Student: The target is 3-dehydroquinate dehydratase from a Myxococcales bacterium: MKIAVLNGPNLNLLGQREPELYGTTTLVDIEQQMQTLAEALRVELTFGQYNGEGELVTALQAADRVDGVILNAAAYTHTSIALRDAVLAIRPPVWGVHLTDPSTREDFRRIDYLADVVFNQTVGRGPEGYLVALQSLIQTLRTEG

The starting minibinder is: SEKERRHLEHTKSFLRRYLAEHGEMPSPRELALVFRDDANDEAEAILAAVRFLNSKAYEEFLQ

Predicted starting complex, target first:
């Protein structure tokens, strides 16, 4: 079983910016935690982080050949019809991750172009949300497939 | 709860000892050993360790 973990813009700065909002856990820390869990569950992971919308679109298209996708689209959640169309174009289930709850933030973050096209999502759990998404996606793929 | 508080103190004691012996923090897999007695399998123990690593208690321990 192969799962692609795709991260959108600015997530490479996680752990450095706004520690009151996002904490001190880095993206590398999250990747190590996910890799440890995936090894225990006998799942192969790939990781990518992209600041460019086009790069993230291309990475999502390339994930058509994997069994599942974990996507934190970051700001592009609220702006990208291109990502929405890419999610619709690929066959694997896409599990969305939001570190914070958008409904508690700026009004312009209430628009979510991905919510109705992703298979499921994990919201407002911080870095743990990636691990919850990974476990849930693996369980879904093994019980439905 | 008192069980959770005792386990938290045990986890902190393990971290202090590990850091003194190795000069670095344990990996998530190594930390998971502290959670093994209350877990049904390795994956459950790893998840418990990850929850601690992302907790306020761990953040405060680092300061």
């Amino acid at each position: 079983m192969k799962i692609a973990v795709l991260n959108g813009p600015n997530l490479n700065l996680l752990g450095q910016r706004e520690p009151e909002l996002y904490g001190t856990t880095t993206l590398v820390d999250i990747e190590q935690q996910m890799q440890t869990l995936a090894e225990a569950l006998r799942v192969e992971l790939t990781f990518g982080q992209y600041n460019g919308e086009g790069e993230l679109v291309t990475a999502l298209q390339a994930a058509d050949r994997v069994d599942g996708v974990i996507l934190n689209a970051a700001a592009y959640t609220h702006t990208s019809i291109a990502l929405r169309d890419a999610v619709l174009a690929i066959r694997p289930p896409v599990w969305g991750v939001h570190l914070t709850d958008p409904s508690t933030r700026e009004d312009f973050r209430r628009i979510d172009y991905l919510a109705d096209v992703v298979f499921n999502q994990t919201v407002g759990r911080g870095p743990e949300g990636y691990l919850v998404a990974l476990q849930s996606l693996i369980q879904t793929l093994r019980t439905e497939g | 709860s008192e069980k959770e508080r005792r386990h938290l103190e045990h986890t902190k004691s393990f971290l202090r000892r590990y850091l003194a012996e190795h000069g670095e923090m344990p990996s998530p897999r190594e930390l998971a050993l502290v959670f093994r007695d209350d877990a049904n399998d390795e994956a459950e123990a790893i998840l418990a360790a990850v929850r601690f690593l992302n907790s306020k208690a761990y953040e405060e321990f680092l300061q």

Every structure and outcome discussed here is computed, not measured.

What do the binder mutations A43M and E59K do in the first round?

Tutor: They are predicted to destabilize the complex. A43, in helix 3, rests against target L41, while E59 only grazes the target. The variant has no reliable docking position. Methionine may be too bulky, but either mutation could be responsible.

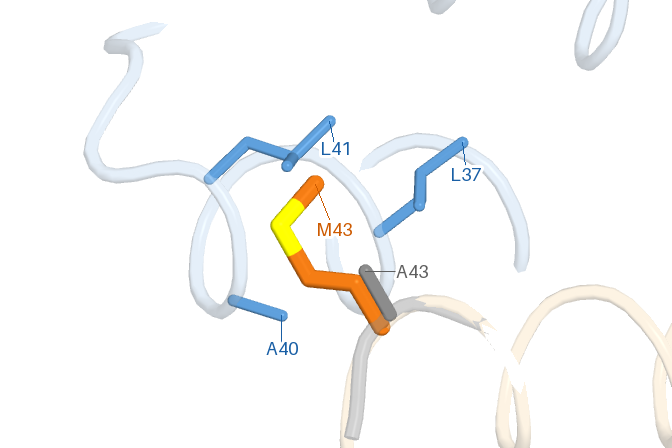
A43M overlaid on the earlier pose near target L37, A40 and L41, with the old side chain gray, the new one orange and target residues blue. In every panel, a dashed line is a polar contact in that particular model; the text goes by what most predictions agree on, which may be fewer bonds.

Student: What about S13A?

Tutor: Predicted binding is essentially unchanged. Neither residue at this helix 1 position keeps contact with the target, and the starting design remains the current lead.

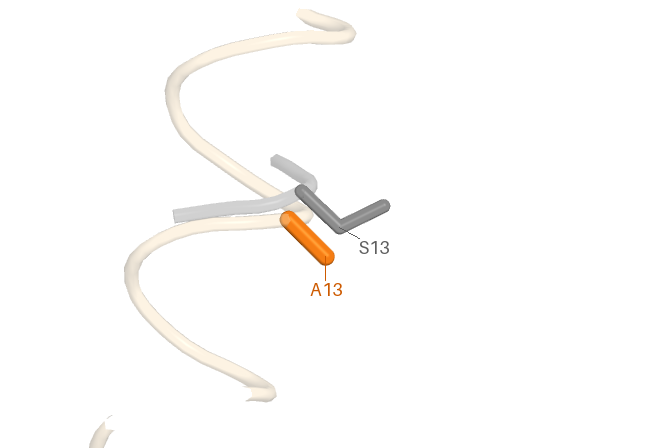
S13A, with no target residue close enough to draw.

Student: And A43S?

Tutor: That gives a better predicted binder, which becomes the current lead. Serine still sits against target L41, and its small hydroxyl adds a hydrogen bond to target Q135, a plausible source of the gain. The pose also shifts, with binder R29 trading its salt bridge to target E39 for a hydrogen bond to the target's A40 backbone.

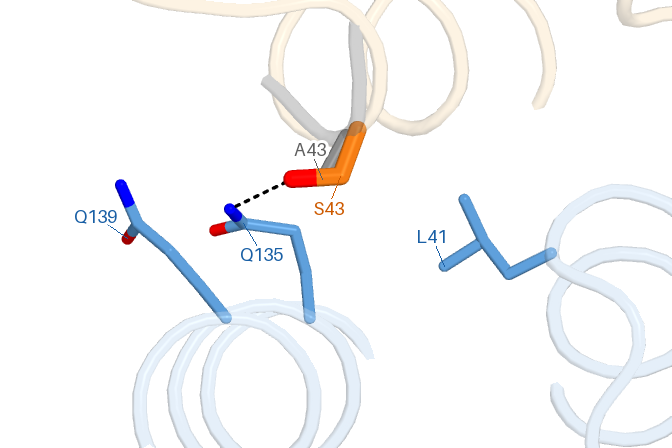
A43S near target L41, Q135 and Q139, with the old binder overlaid on the new pose.

Student: Suppose we combine K3R, L33A and S43A.

Tutor: The combination is predicted to destabilize the complex. Binder positions 3 and 33 make no lasting target contact here. Restoring alanine at 43 removes the bond to target Q135, and binder R29 returns to target E39. This fits a useful role for serine without isolating it.

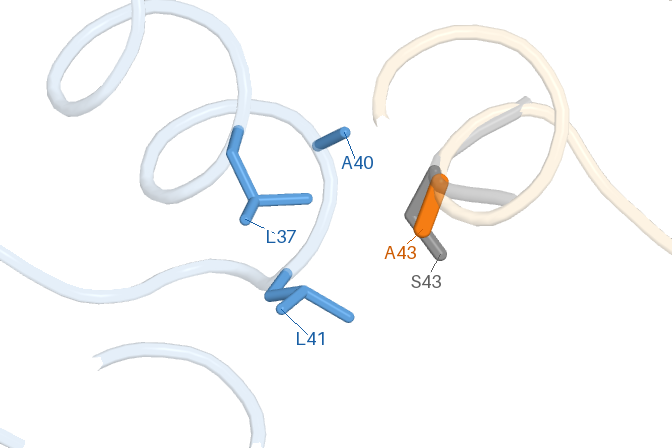
S43A near target L37, A40 and L41, with the old binder overlaid on the new pose.

Student: How do D41E, L47A and R51E fare?

Tutor: They make a much poorer predicted binder, with no dependable pose. In the current lead, D41 hydrogen-bonds to target Q139, L47 lies against target L37, L131 and Q135, and R51 pairs with target E128. Alanine could leave a hydrophobic gap and glutamate could repel E128, but the effects cannot be separated.

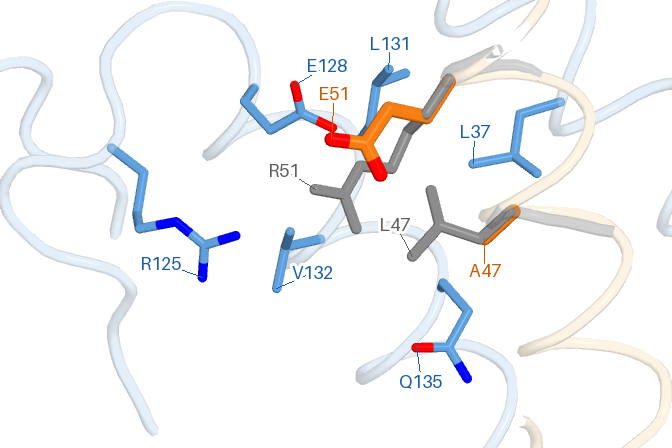
L47A and R51E overlaid on the earlier pose near target L37, R125, E128, L131 and Q135.

Student: What happens with D41N, S43T and E44I?

Tutor: These are predicted to destabilize the complex severely, leaving its arrangement uncertain. They alter the binder's hydrogen-bond partners for target Q139 and Q135, along with E44, which only brushes Q135. Threonine keeps a hydroxyl, though its extra methyl might fit poorly.

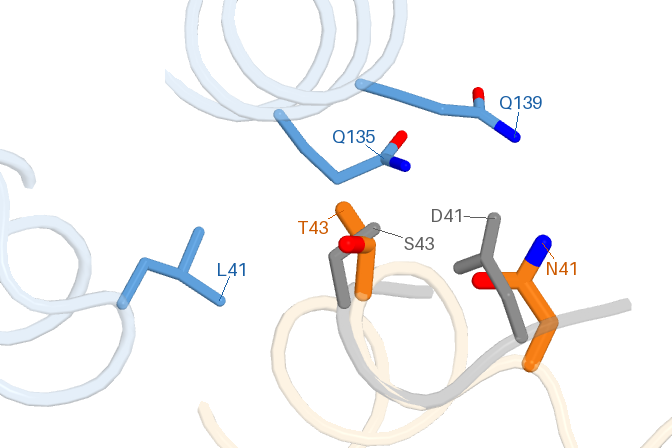
S43T and D41N overlaid on the earlier pose near target L41, Q135 and Q139.

Student: And D41T with E44D?

Tutor: Again we get a far poorer predicted binder with no settled pose. Replacing D41, in the loop before helix 3, may cost its bond to target Q139, although shortening E44 could matter too.

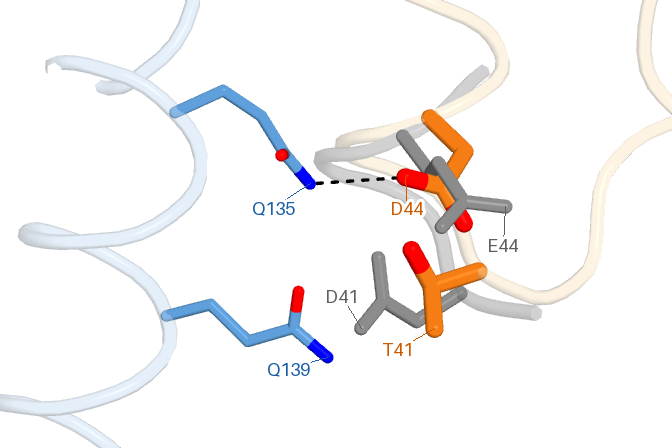
D41T and E44D near target Q135 and Q139.

Student: What does P26G do alone?

Tutor: It is predicted to destabilize the complex greatly, and no convincing pose emerges. This loop proline has no regular target contact, so contacts don't explain the result.

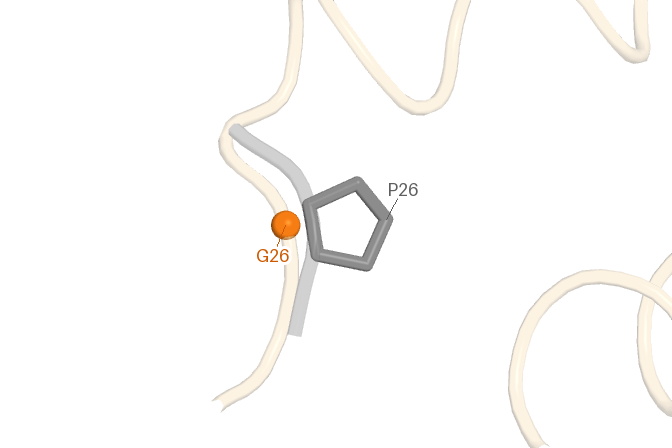
P26G, with no target residue in drawing range.

Student: How about P28K?

Tutor: The variant is a much poorer predicted binder and cannot be placed reliably. P28, in helix 2, only skims target T36 and A40, so lost contact seems an insufficient explanation.

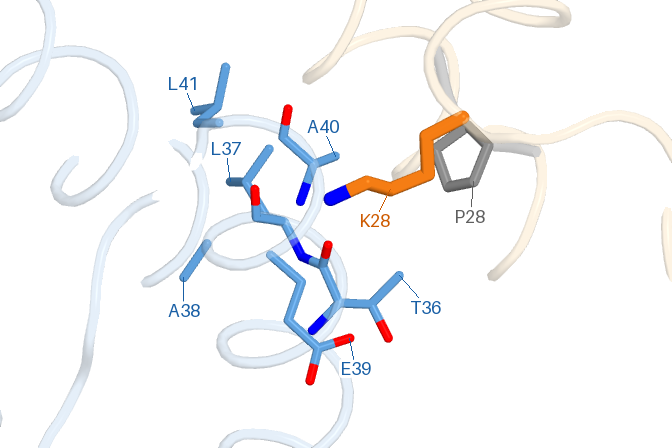
P28K overlaid on the earlier pose beside target residues T36 through L41.

Student: What comes of R51I?

Tutor: It is predicted to stabilize the complex substantially and becomes the current lead. Arginine, in helix 3, forms a salt bridge with target E128 but also lies near the positively charged target R125. Isoleucine still presses against E128 and has neither charge interaction. Relieving that repulsion may be worth more than the salt bridge.

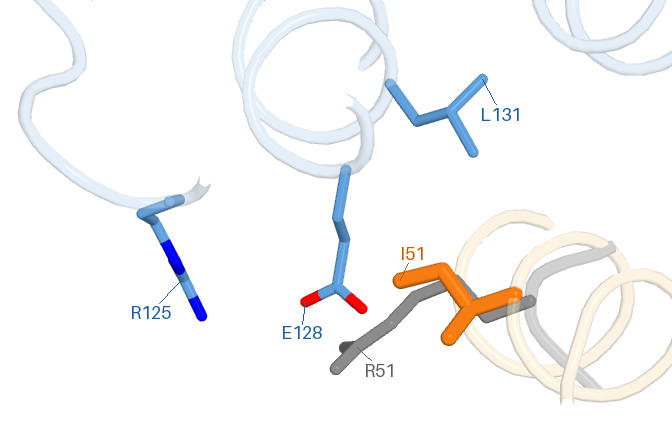
R51I near target R125, E128 and L131.

Student: Next, P28A with V50L?

Tutor: This pair yields a poorer predicted binder. Position 28 stays marginal, while the larger leucine at 50 meets target Q33 and L131 instead of L37. Helix 3 gains other contacts, but binder R29 loses its hold on target A40. Added packing evidently need not help.

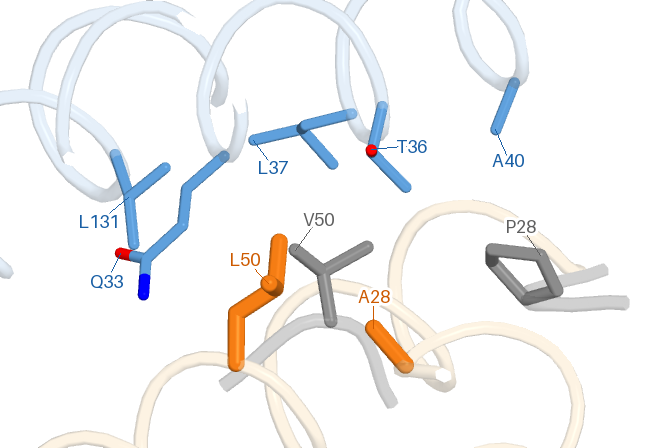
V50L and P28A near target Q33, T36, L37, A40 and L131.

Student: What if P26G is made on this current lead?

Tutor: It is predicted to destabilize the complex sharply. Neither proline nor glycine stays in touch with the target, so the contacts offer no reason.

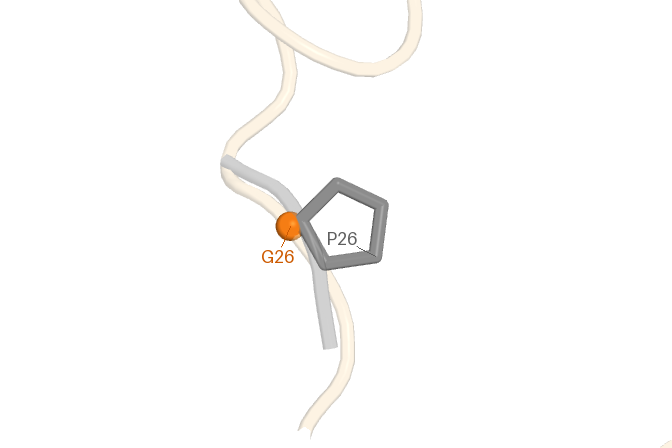
P26G, with no target residue near enough to show.

Student: What about T11I and E42D?

Tutor: Together they are predicted to stabilize the complex, and both carry forward. Neither position holds a target contact, so the effect is presumably indirect. Helix 2 engages differently: binder R29 leaves target A40, binder L33 settles against it, and binder R36 hydrogen-bonds to the backbone of target E39 and A40.

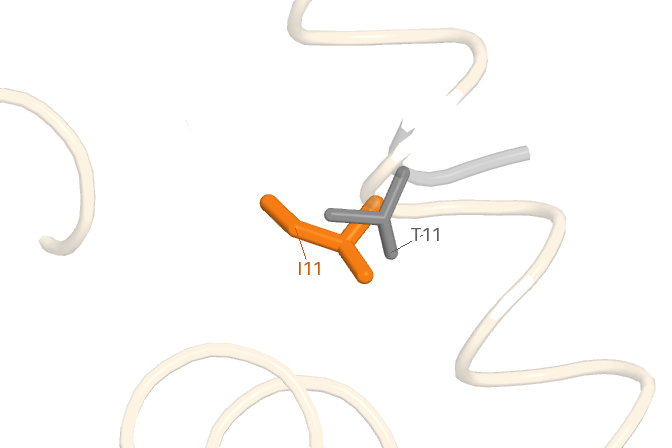
T11I with the old binder overlaid on the new pose and no target residue close enough to draw.

Student: And P26G, P28K and K56P together?

Tutor: They produce a better predicted binder, the new current lead. Contacts don't account for it: positions 26 and 56 stay off the target, and 28 just grazes target T36 before and after. P26G and P28K each hurt alone in earlier leads, so their effects may depend on the surrounding sequence, or K56P may outweigh them.

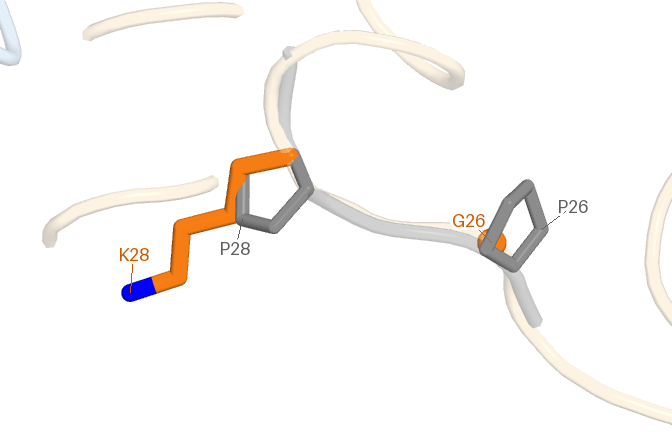
P28K and P26G, with no target residue in drawing range.

Student: What follows from S27T, V34A and I51M?

Tutor: Predicted stability stays about level, so the current lead is kept. Binder positions 27 and 34 have no persistent target contact. Methionine at 51 still lies against target E128, though both it and binder V50 lose target L131. Another uncharged side chain seems tolerable here.

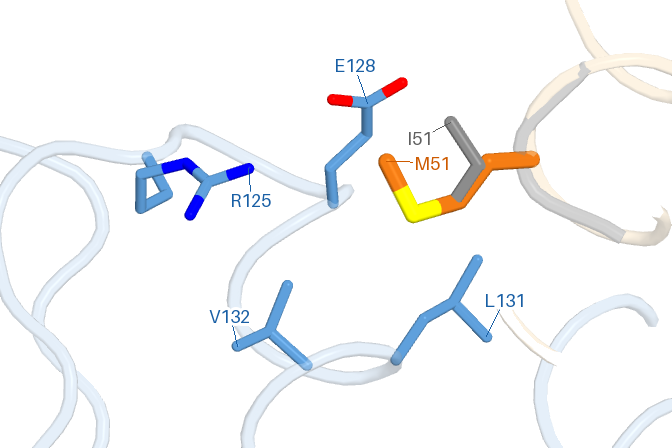
I51M near target R125, E128, L131 and V132.

Student: How does R36L turn out?

Tutor: It is a far poorer predicted binder. Leucine keeps contact with target A40 but cannot make arginine's side-chain hydrogen bonds to the backbone of target E39 and A40. Packing against target R42 also goes, as does binder I51's contact with target L131. Those interactions apparently outweigh any repulsion between the two arginines.

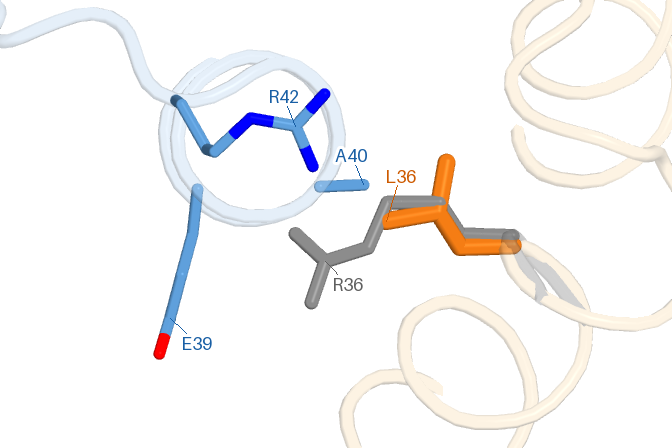
R36L near target E39, A40 and R42.

Student: What about S1Q, L33E and S43D?

Tutor: The trio is predicted to destabilize the complex. Position 1 makes no sustained contact. Glutamate at 33 gives up leucine's packing on target E39 and A40, bringing like charges together at E39 while forming a salt bridge to target R42. Binder D41 loses its own bridge to R42, and binder R36 its bond to E39. Aspartate at 43 keeps target L41 but drops the bond to Q135. Any of these could contribute.

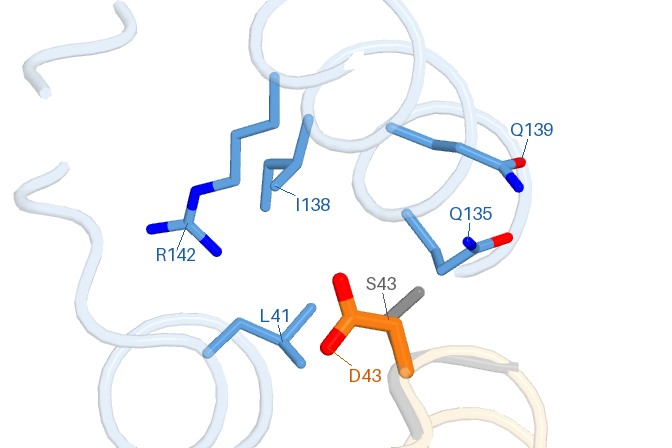
S43D near target L41, Q135, I138, Q139 and R142.

Student: And R29I with I46N?

Tutor: The result is a much poorer predicted binder, without a trustworthy pose. Isoleucine cannot reproduce R29's salt bridge to target E39, and polar asparagine is probably a weak substitute for I46 against target L41. Their shares of the loss are unknown.

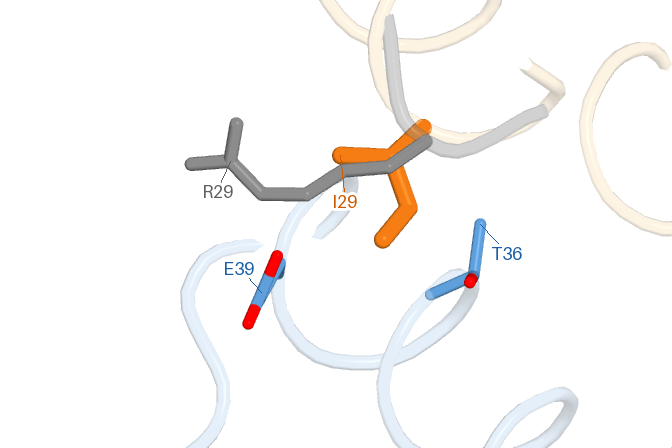
R29I near target T36 and E39.

Student: Which design comes out best overall?

Tutor: The one carrying T11I, P26G, P28K, E42D, A43S, R51I and K56P, a far better predicted binder than the start: SEKERRHLEHIKSFLRRYLAEHGEMGSKRELALVFRDDANDDSEAILAAVIFLNSPAYEEFLQ

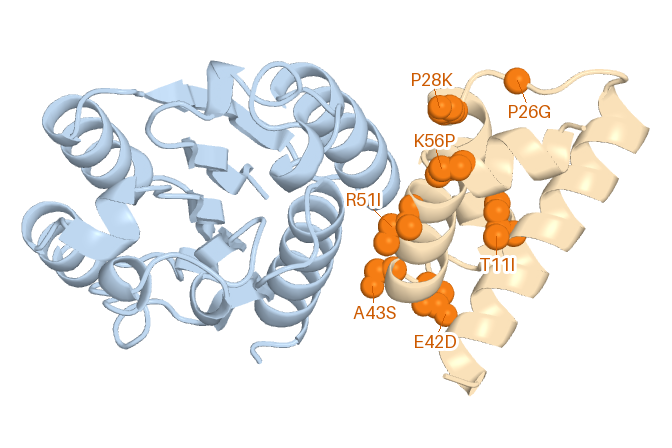
The whole final complex, with the target pale blue, the binder pale orange and side chains that differ from the start as orange spheres.

Student: So what does this target want from a binder?

Tutor: The predictions favor hydrophobic side chains along binder helix 3: I46 against target L41, L47 against L131 and V132, V50 against L37 and L131, and an uncharged residue such as I51 against E128 and L131. Binder N54 extends this surface to target Q33.

Around it they favor polar partners: a small serine at 43 bonding to target Q135, E44 bonding to target Q139, and D41 pairing with target R42. On helix 2, R36 bonds to the target backbone at E39 and A40, L33 packs against those residues, and R29 pairs with E39.

The single mutations argue most directly for keeping S43 and R36 and avoiding arginine at 51. More tentatively, since the evidence comes from combinations, the predictions disfavor bulk at 43 or 50, acidic residues at 33, 43 or 51, a polar 46, a shortened 47, and replacing R29 or D41.